The target is an HPt domain-containing protein from Roseibium.

Target sequence: MAQAKRAVSVAAKQAAPPVDLVQLATSTMGNRDLELQILQMFRTQSRDMLARLSRESDPGARKDLAHTLKGSARALGAAGVASACQSIEDALNRGEEPPLAALAQAVDEATVYIDSLVS

Starting minibinder sequence: DYYERLAARLRSAIIYILEHADPGDPAARRLKEQLLSLFIDVLAYLANGDDDKEPPRRRIAAH

Predicted structure:
């Protein structure tokens, strides 16, 4: 019992949420309506940007898409999405295949989290 | 900082629209979305520091 409780507590401390709600609350002065607007916009943007990245063939345009999503992700404290976008930019700068699967996973994790907040 | 003050002004304007405008009014919704997009751009600039390729003030001044 005590071992299981401690393991759950440690996992909760180590498992950063896909969106940093403290950062979001600071940016919104705690306004819940604004927070929901931002979260809903980010969910839509991230899914759209991922789809466009998957279809786009021009490396410059792909970098622009990744850069745009990275900025939005950083603004909301979505560190996983921002990190995945950075990896895509880095790979494109080297002429390498970008790690779209990592971005797709990060976007899915953020989307599931946002869905849990707006429902 | 100028961009911190800009973020605060944008936040206040968006909150005003949320509190006072009819959610179904297409013009108010469009303005809110434009202001929200600018707000996120400014926050992204502040969060990125030196990494951003263009400061938001140029995009805003082009209005």
């Amino acid at each position: 019992m005590a071992q299981a409780k401690r393991a759950v507590s440690v996992a909760a401390k180590q498992a950063a949420p896909p969106v940093d709600l403290v950062q979001l609350a600071t940016s919104t002065m705690g306004n819940r309506d604004l927070e929901l607007q931002i979260l809903q916009m980010f969910r839509t943007q991230s899914r759209d940007m991922l789809a466009r990245l998957s279809r786009e063939s021009d490396p410059g345009a792909r970098k622009d898409l990744a850069h745009t999503l990275k900025g939005s992700a950083r603004a909301l404290g979505a560190a996983g999405v921002a990190s995945a976008c950075q990896s895509i930019e880095d790979a494109l700068n080297r002429g390498e295949e970008p790690p779209l699967a990592a971005l797709a996973q990060a976007v899915d994790e953020a989307t599931v989290y946002i869905d849990s907040l707006v429902s | 900082d100028y961009y911190e003050r800009l973020a605060a002004r944008l936040r206040s304007a968006i909150i005003y629209i949320l509190e006072h405008a009819d959610p179904g009014d297409p013009a108010a919704r469009r303005l809110k979305e434009q202001l929200l997009s600018l707000f996120i751009d400014v926050l992204a600039y502040l969060a990125n520091g030196d990494d951003d390729k263009e400061p938001p003030r140029r995009r805003i001044a082009a209005h």

Every structure and every effect on binding described here is a computational prediction, not a measurement.

Is the I40K mutant predicted to have enhanced affinity over the starting design? No, greatly diminished. The binder's I40, in helix 2, rests against the target's M41, and with lysine there the model cannot place the binder with confidence. A charged side chain is probably a poor partner for this nonpolar surface. The starting design remains the baseline.

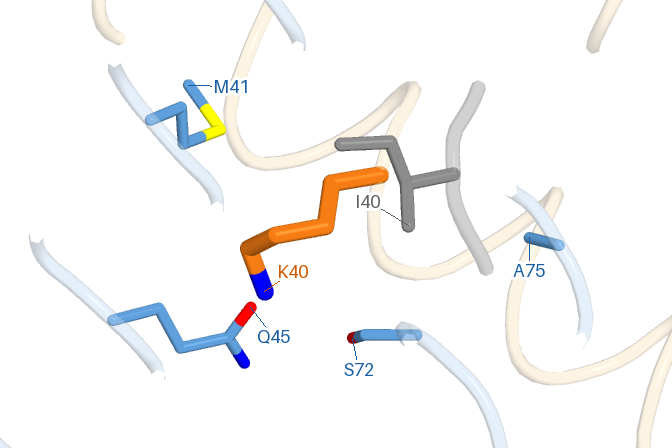
I40K, with the old side chain in gray, the new one in orange, and target residues M41, Q45, S72 and A75 in blue. Dashes in these pictures mark polar contacts in a single prediction; a bond that most other predictions lack is treated as absent in the text.

Are E33N and P55F together a good or a bad idea for binding? A good one: predicted affinity rises. Binder position 33, in helix 2, only grazes the target's M41 as either glutamate or asparagine. Position 55, in helix 3, makes no consistent contact as either proline or phenylalanine. The contacts do not explain the gain, and neither substitution can be credited alone. Both enter the baseline.

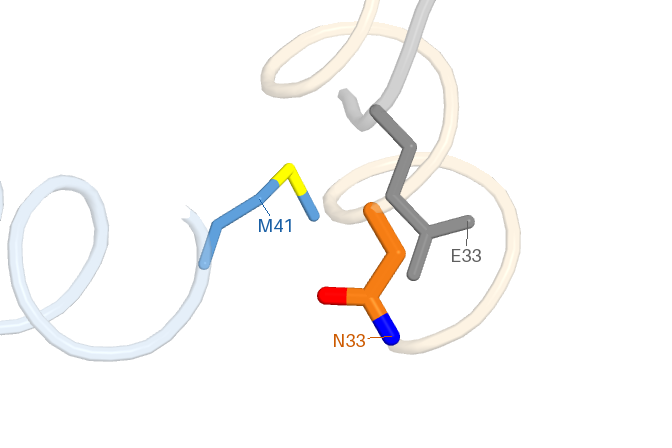
E33N, shown with the target's M41.

How do R11F and D51E together affect the computed favourability of binding? It goes down sharply. The binder's R11, in helix 1, hydrogen-bonds to the backbone of target S27 and lies against T28, M29 and L34. Phenylalanine keeps the packing but cannot make that bond. In helix 3, D51 brushes the target's H67 and K70, while E51 has no lasting contact.

Elsewhere, binder L36 gains target L34, but I14 and I15 lose it, and L18 loses target D33. The ring may unsettle helix 1, although this mutant cannot separate the two substitutions. Neither is kept.

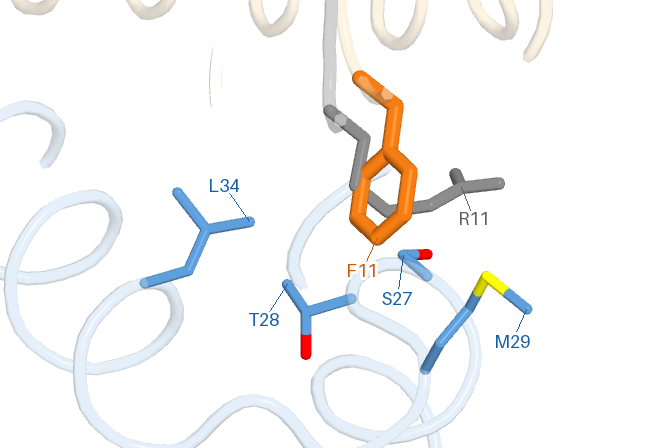
R11F, shown with the target's S27, T28, M29 and L34.

Will N48A let the binder engage the target more strongly? Yes, far more strongly, by prediction. The binder's N48, in the loop after helix 2, hydrogen-bonds to target H67 and to the backbone of H67 and G71. Alanine gives all of this up.

In exchange, binder I40 reaches target S72, L43 reaches S27 and F55 reaches D64, although A47 leaves A75. The asparagine may have held the binder in a less favourable position, so a hydrogen bond is not automatically worth preserving. N48A joins the baseline.

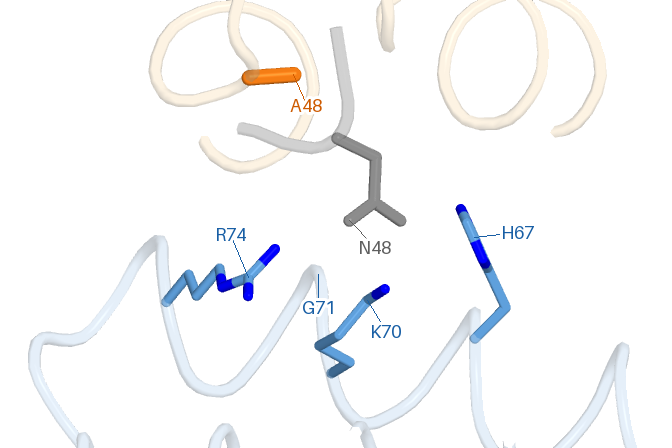
N48A, shown with the target's H67, K70, G71 and R74.

Is F55H a gain, a loss or a wash? A predicted loss. In the current baseline, the binder's F55 lies against the target's D64, H67 and T68. Histidine, smaller and more polar, holds none of these contacts, and a new salt bridge from binder D52 to target R74 does not make up the difference. This patch seems to prefer the larger, less polar ring, and F55 stays.

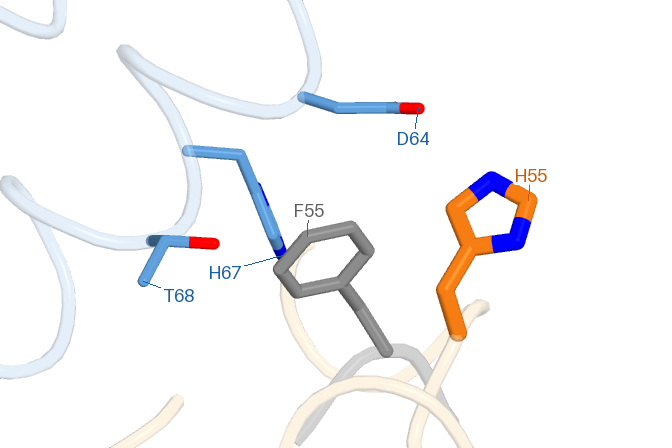
F55H, shown with the target's D64, H67 and T68.

Does the R59S mutant show enhanced affinity in the model? No, much diminished. The binder's R59, in helix 3, packs against and hydrogen-bonds to target T68, and serine loses both interactions. Binder F55 also comes away from target D64 and T68, even as D52 forms salt bridges with target K70 and R74. The long arginine probably helps seat helix 3, so the baseline retains it.

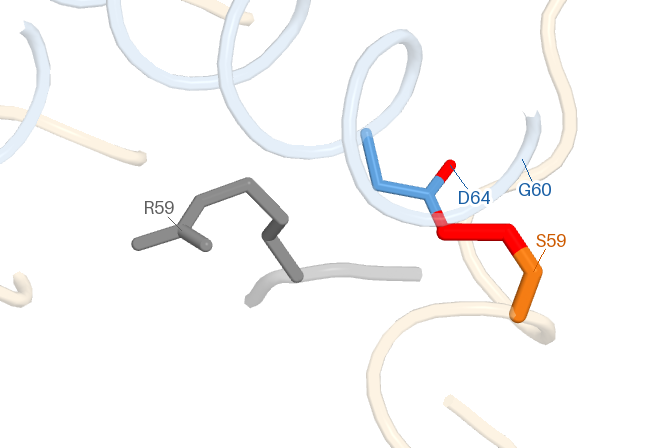
R59S, with the old binder laid onto the new pose and the target's G60 and D64 drawn.

Is L36D a good or a bad idea for binding? A very bad one, according to the prediction. The binder's L36, in helix 2, nestles against the target's Q37, I38 and M41, and the aspartate mutant yields no reliable bound arrangement. As with I40K, the likely cost is removing a hydrophobic side chain and putting a charge against a largely nonpolar patch. L36 stays.

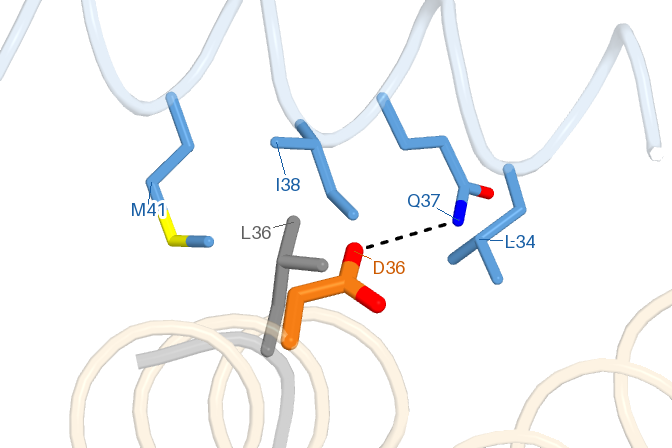
L36D, shown with the target's L34, Q37, I38 and M41.

How does P56W affect the computed favourability of binding? It goes up. The binder's P56, in helix 3, has no stable contact, whereas tryptophan lies across the target's T68 and G71. Glycine has no side chain, so it plausibly leaves room for a broad ring to settle on the target helix.

Binder I40 also gains target I38, A47 regains A75 and D52 hydrogen-bonds to H67, while A44 loses G71 and F55 loses D64. P56W is carried into the baseline.

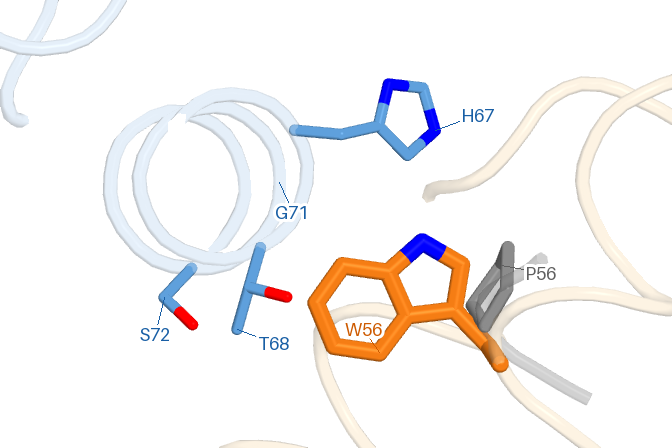
P56W, shown with the target's H67, T68, G71 and S72.

Will R11I let the binder engage the target more strongly? No, about as strongly in the model. Isoleucine keeps the contact with target L34 but gives up T28, M29 and the hydrogen bond to the S27 backbone. Binder I15 loses target L34, and binder S37 gains a hydrogen bond to target Q45.

The arginine's bond therefore looks dispensable here. The earlier drop with R11F and D51E may instead reflect the ring's bulk, the second substitution or the different baseline. R11 is retained.

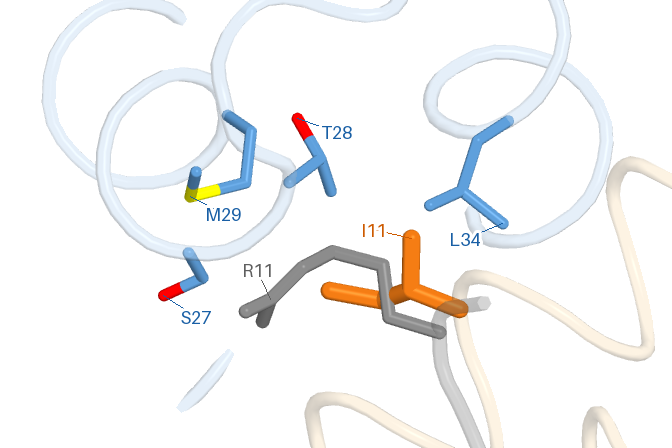
R11I, shown with the target's S27, T28, M29 and L34.

Is L43I a gain, a loss or a wash? A predicted wash. The binder's L43, in helix 2, sits against target S27. Isoleucine keeps that contact and adds L76, but the extra nonpolar contact brings no evident benefit. The baseline is unchanged.

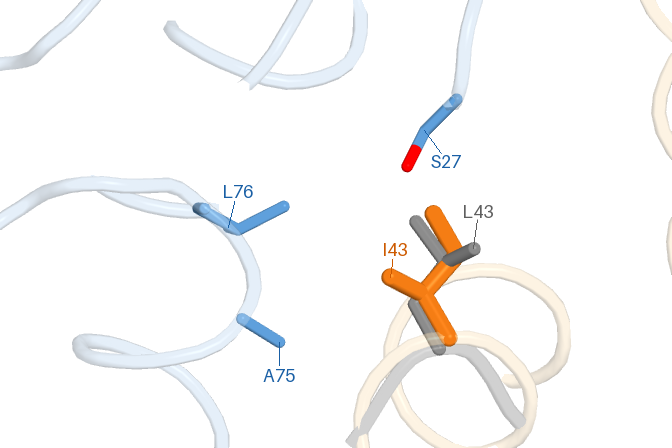
L43I, shown with the target's S27, A75 and L76.

Does the L43A mutant have enhanced predicted affinity over the baseline? No, it is comparable. Alanine loses target S27 and only skims A75, while binder F39 takes up the S27 contact and binder S37 hydrogen-bonds to target Q45. Since both isoleucine and alanine are tolerated, position 43 appears to carry little of the interface. L43 remains.

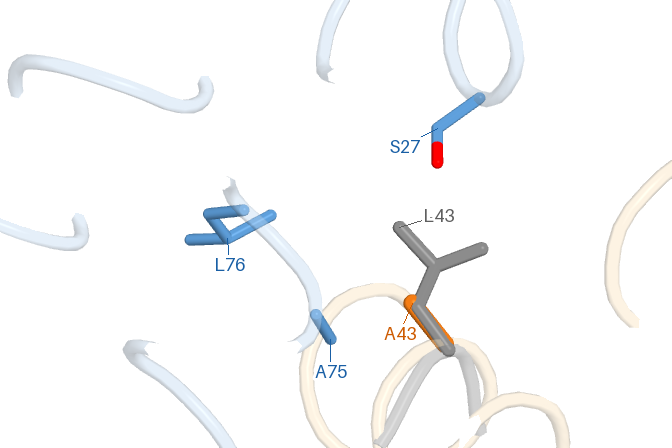
L43A, shown with the target's S27, A75 and L76.

Are S37T and F39M together a good or a bad idea? Neither, really, as predicted binding holds steady. Both lie in helix 2 of the binder. Threonine, like serine, makes only glancing contact with the target's M41 and Q45. Methionine trades the phenylalanine's packing on target I38 for a light touch on I38 and S27, while binder I40 gains target F42. These small changes may offset each other, and the pair is not adopted.

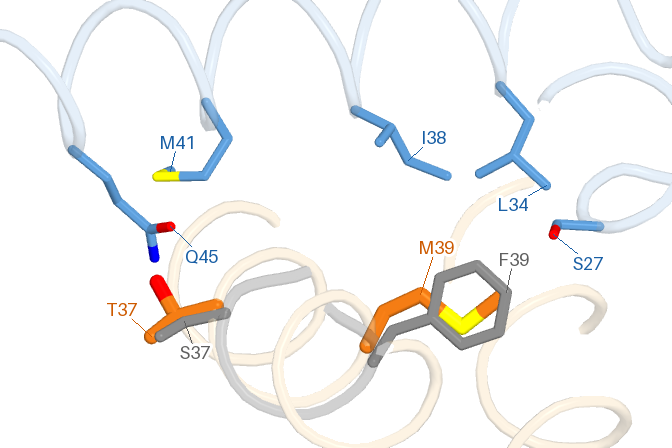
S37T and F39M, shown with the target's S27, L34, I38, M41 and Q45.

How does S37D affect the computed favourability of binding? It is essentially unaffected. Aspartate turns the binder serine's marginal contact with target M41 and Q45 into a hydrogen bond to Q45. The same residue is badly tolerated next door at position 36, which suggests that position 37 lies at the rim, where water can surround a charge and compete for its hydrogen bonds. The baseline keeps S37.

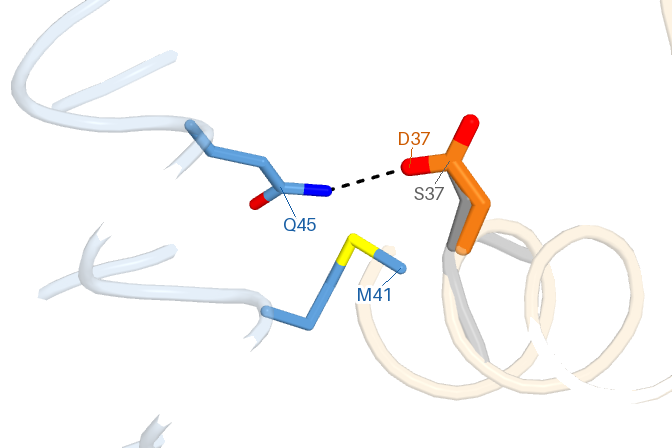
S37D, shown with the target's M41 and Q45.

Will A47F let the binder engage the target more strongly? No, the modelled strength is about the same. The binder's A47, at the end of helix 2, touches target A75. Phenylalanine extends this to Q23 and R74, but binder D52 stops packing against target H67. There is room for a ring, though covering these mostly polar neighbours seems to earn little. A47 stays.

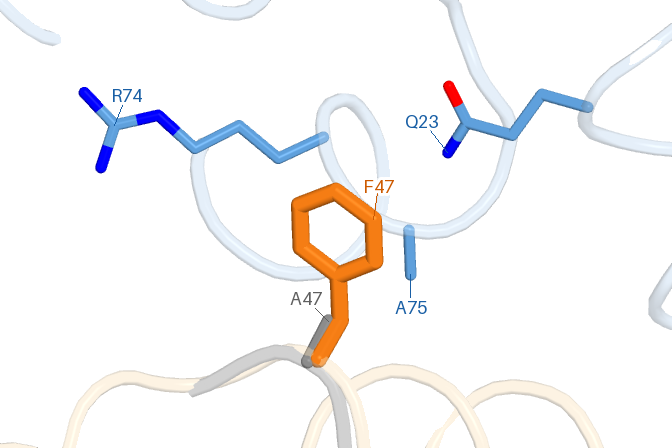
A47F, shown with the target's Q23, R74 and A75.

Are H20N and A21V together a gain, a loss or a wash? A wash, by prediction. Binder position 20 ends helix 1 and position 21 begins the following loop. Neither has a persistent contact with the target before or after, which probably explains the indifference. The baseline takes neither substitution.

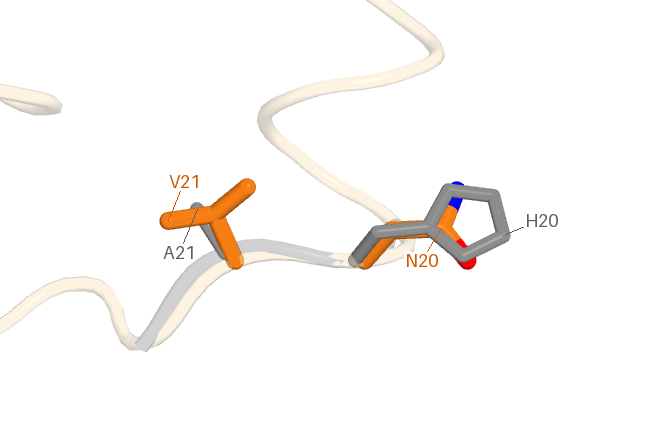
H20N and A21V, with no target residue close enough to be drawn.

Does the mutant with F55E and R59T show enhanced predicted affinity? No, diminished. The binder's F55 packs against target H67 and T68. Glutamate keeps H67 and hydrogen-bonds to it, but loses T68 and brings a negative charge close to the target's D64. Threonine at binder position 59 loses the arginine's contact with T68.

Binder A44 regains target G71, but I40 loses L76, A47 loses A75 and D52 loses its hydrogen bond to H67. Charge repulsion and lost packing could both contribute, and the blame cannot be divided, although the result agrees with F55H and R59S. The baseline stands.

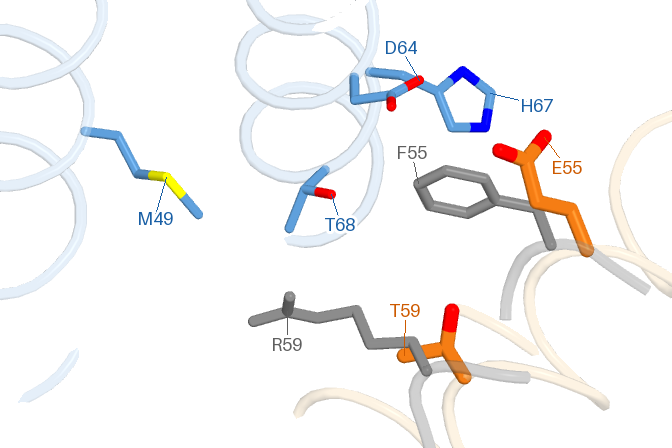
F55E and R59T, shown with the target's M49, D64, H67 and T68.

Is F55Y a good or a bad idea for binding? Neither, since predicted affinity barely moves. The binder's phenylalanine rests on target H67 and T68. Tyrosine packs against D64 and H67, and hydrogen-bonds to T68 and to both the side chain and backbone of D64. Given the losses with histidine and with the glutamate-containing pair, the shared six-membered ring seems to matter more than added polar bonds. F55 is kept.

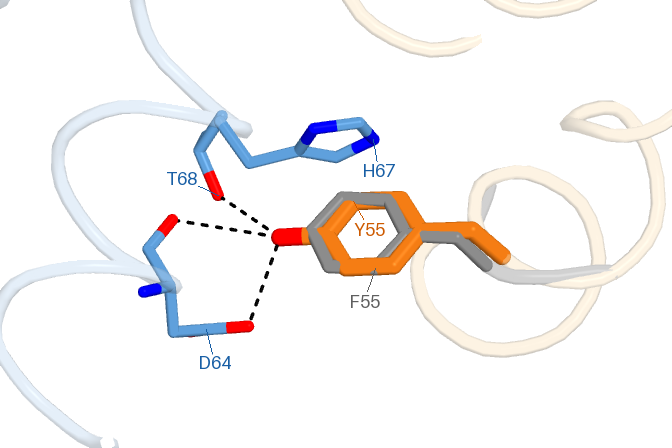
F55Y, shown with the target's D64, H67 and T68.

The best design overall carries E33N, N48A, P55F and P56W. It is predicted to bind far better than the starting design, with a confidently modelled interface.

Final sequence: DYYERLAARLRSAIIYILEHADPGDPAARRLKNQLLSLFIDVLAYLAAGDDDKEFWRRRIAAH

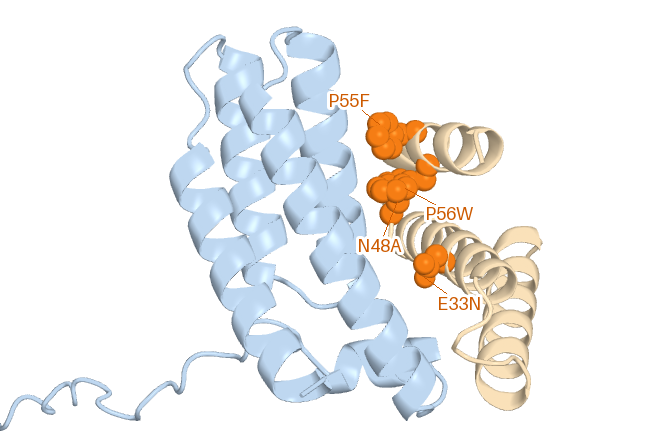
The whole final complex, with the target in pale blue, the binder in pale orange and the side chains that differ from the start as orange spheres.

What does this target want from a binder? The predictions favour hydrophobic side chains at binder positions 36 and 40, covering the target's I38 and M41, and strongly disfavour the charges tried there. On helix 3, they favour phenylalanine or tyrosine at 55 against target H67, tryptophan at 56 over T68 and G71, and the long arginine at 59 against T68. At loop position 48, they prefer a small alanine to a hydrogen-bonding asparagine.

Binder I14, I15 and L18 cover the target's L34 and its neighbours, although their importance is untested. Position 11 accepts arginine or isoleucine, while phenylalanine there is suspect. Positions 20, 21, 37, 39, 43 and 47 tolerate the substitutions tried, without predicted benefit. Beyond charges in the hydrophobic core, the predictions argue against histidine at 55, a short side chain at 59 and, less certainly, a negative charge near the target's D64. They also suggest that an added hydrogen bond or salt bridge is seldom worth lost packing.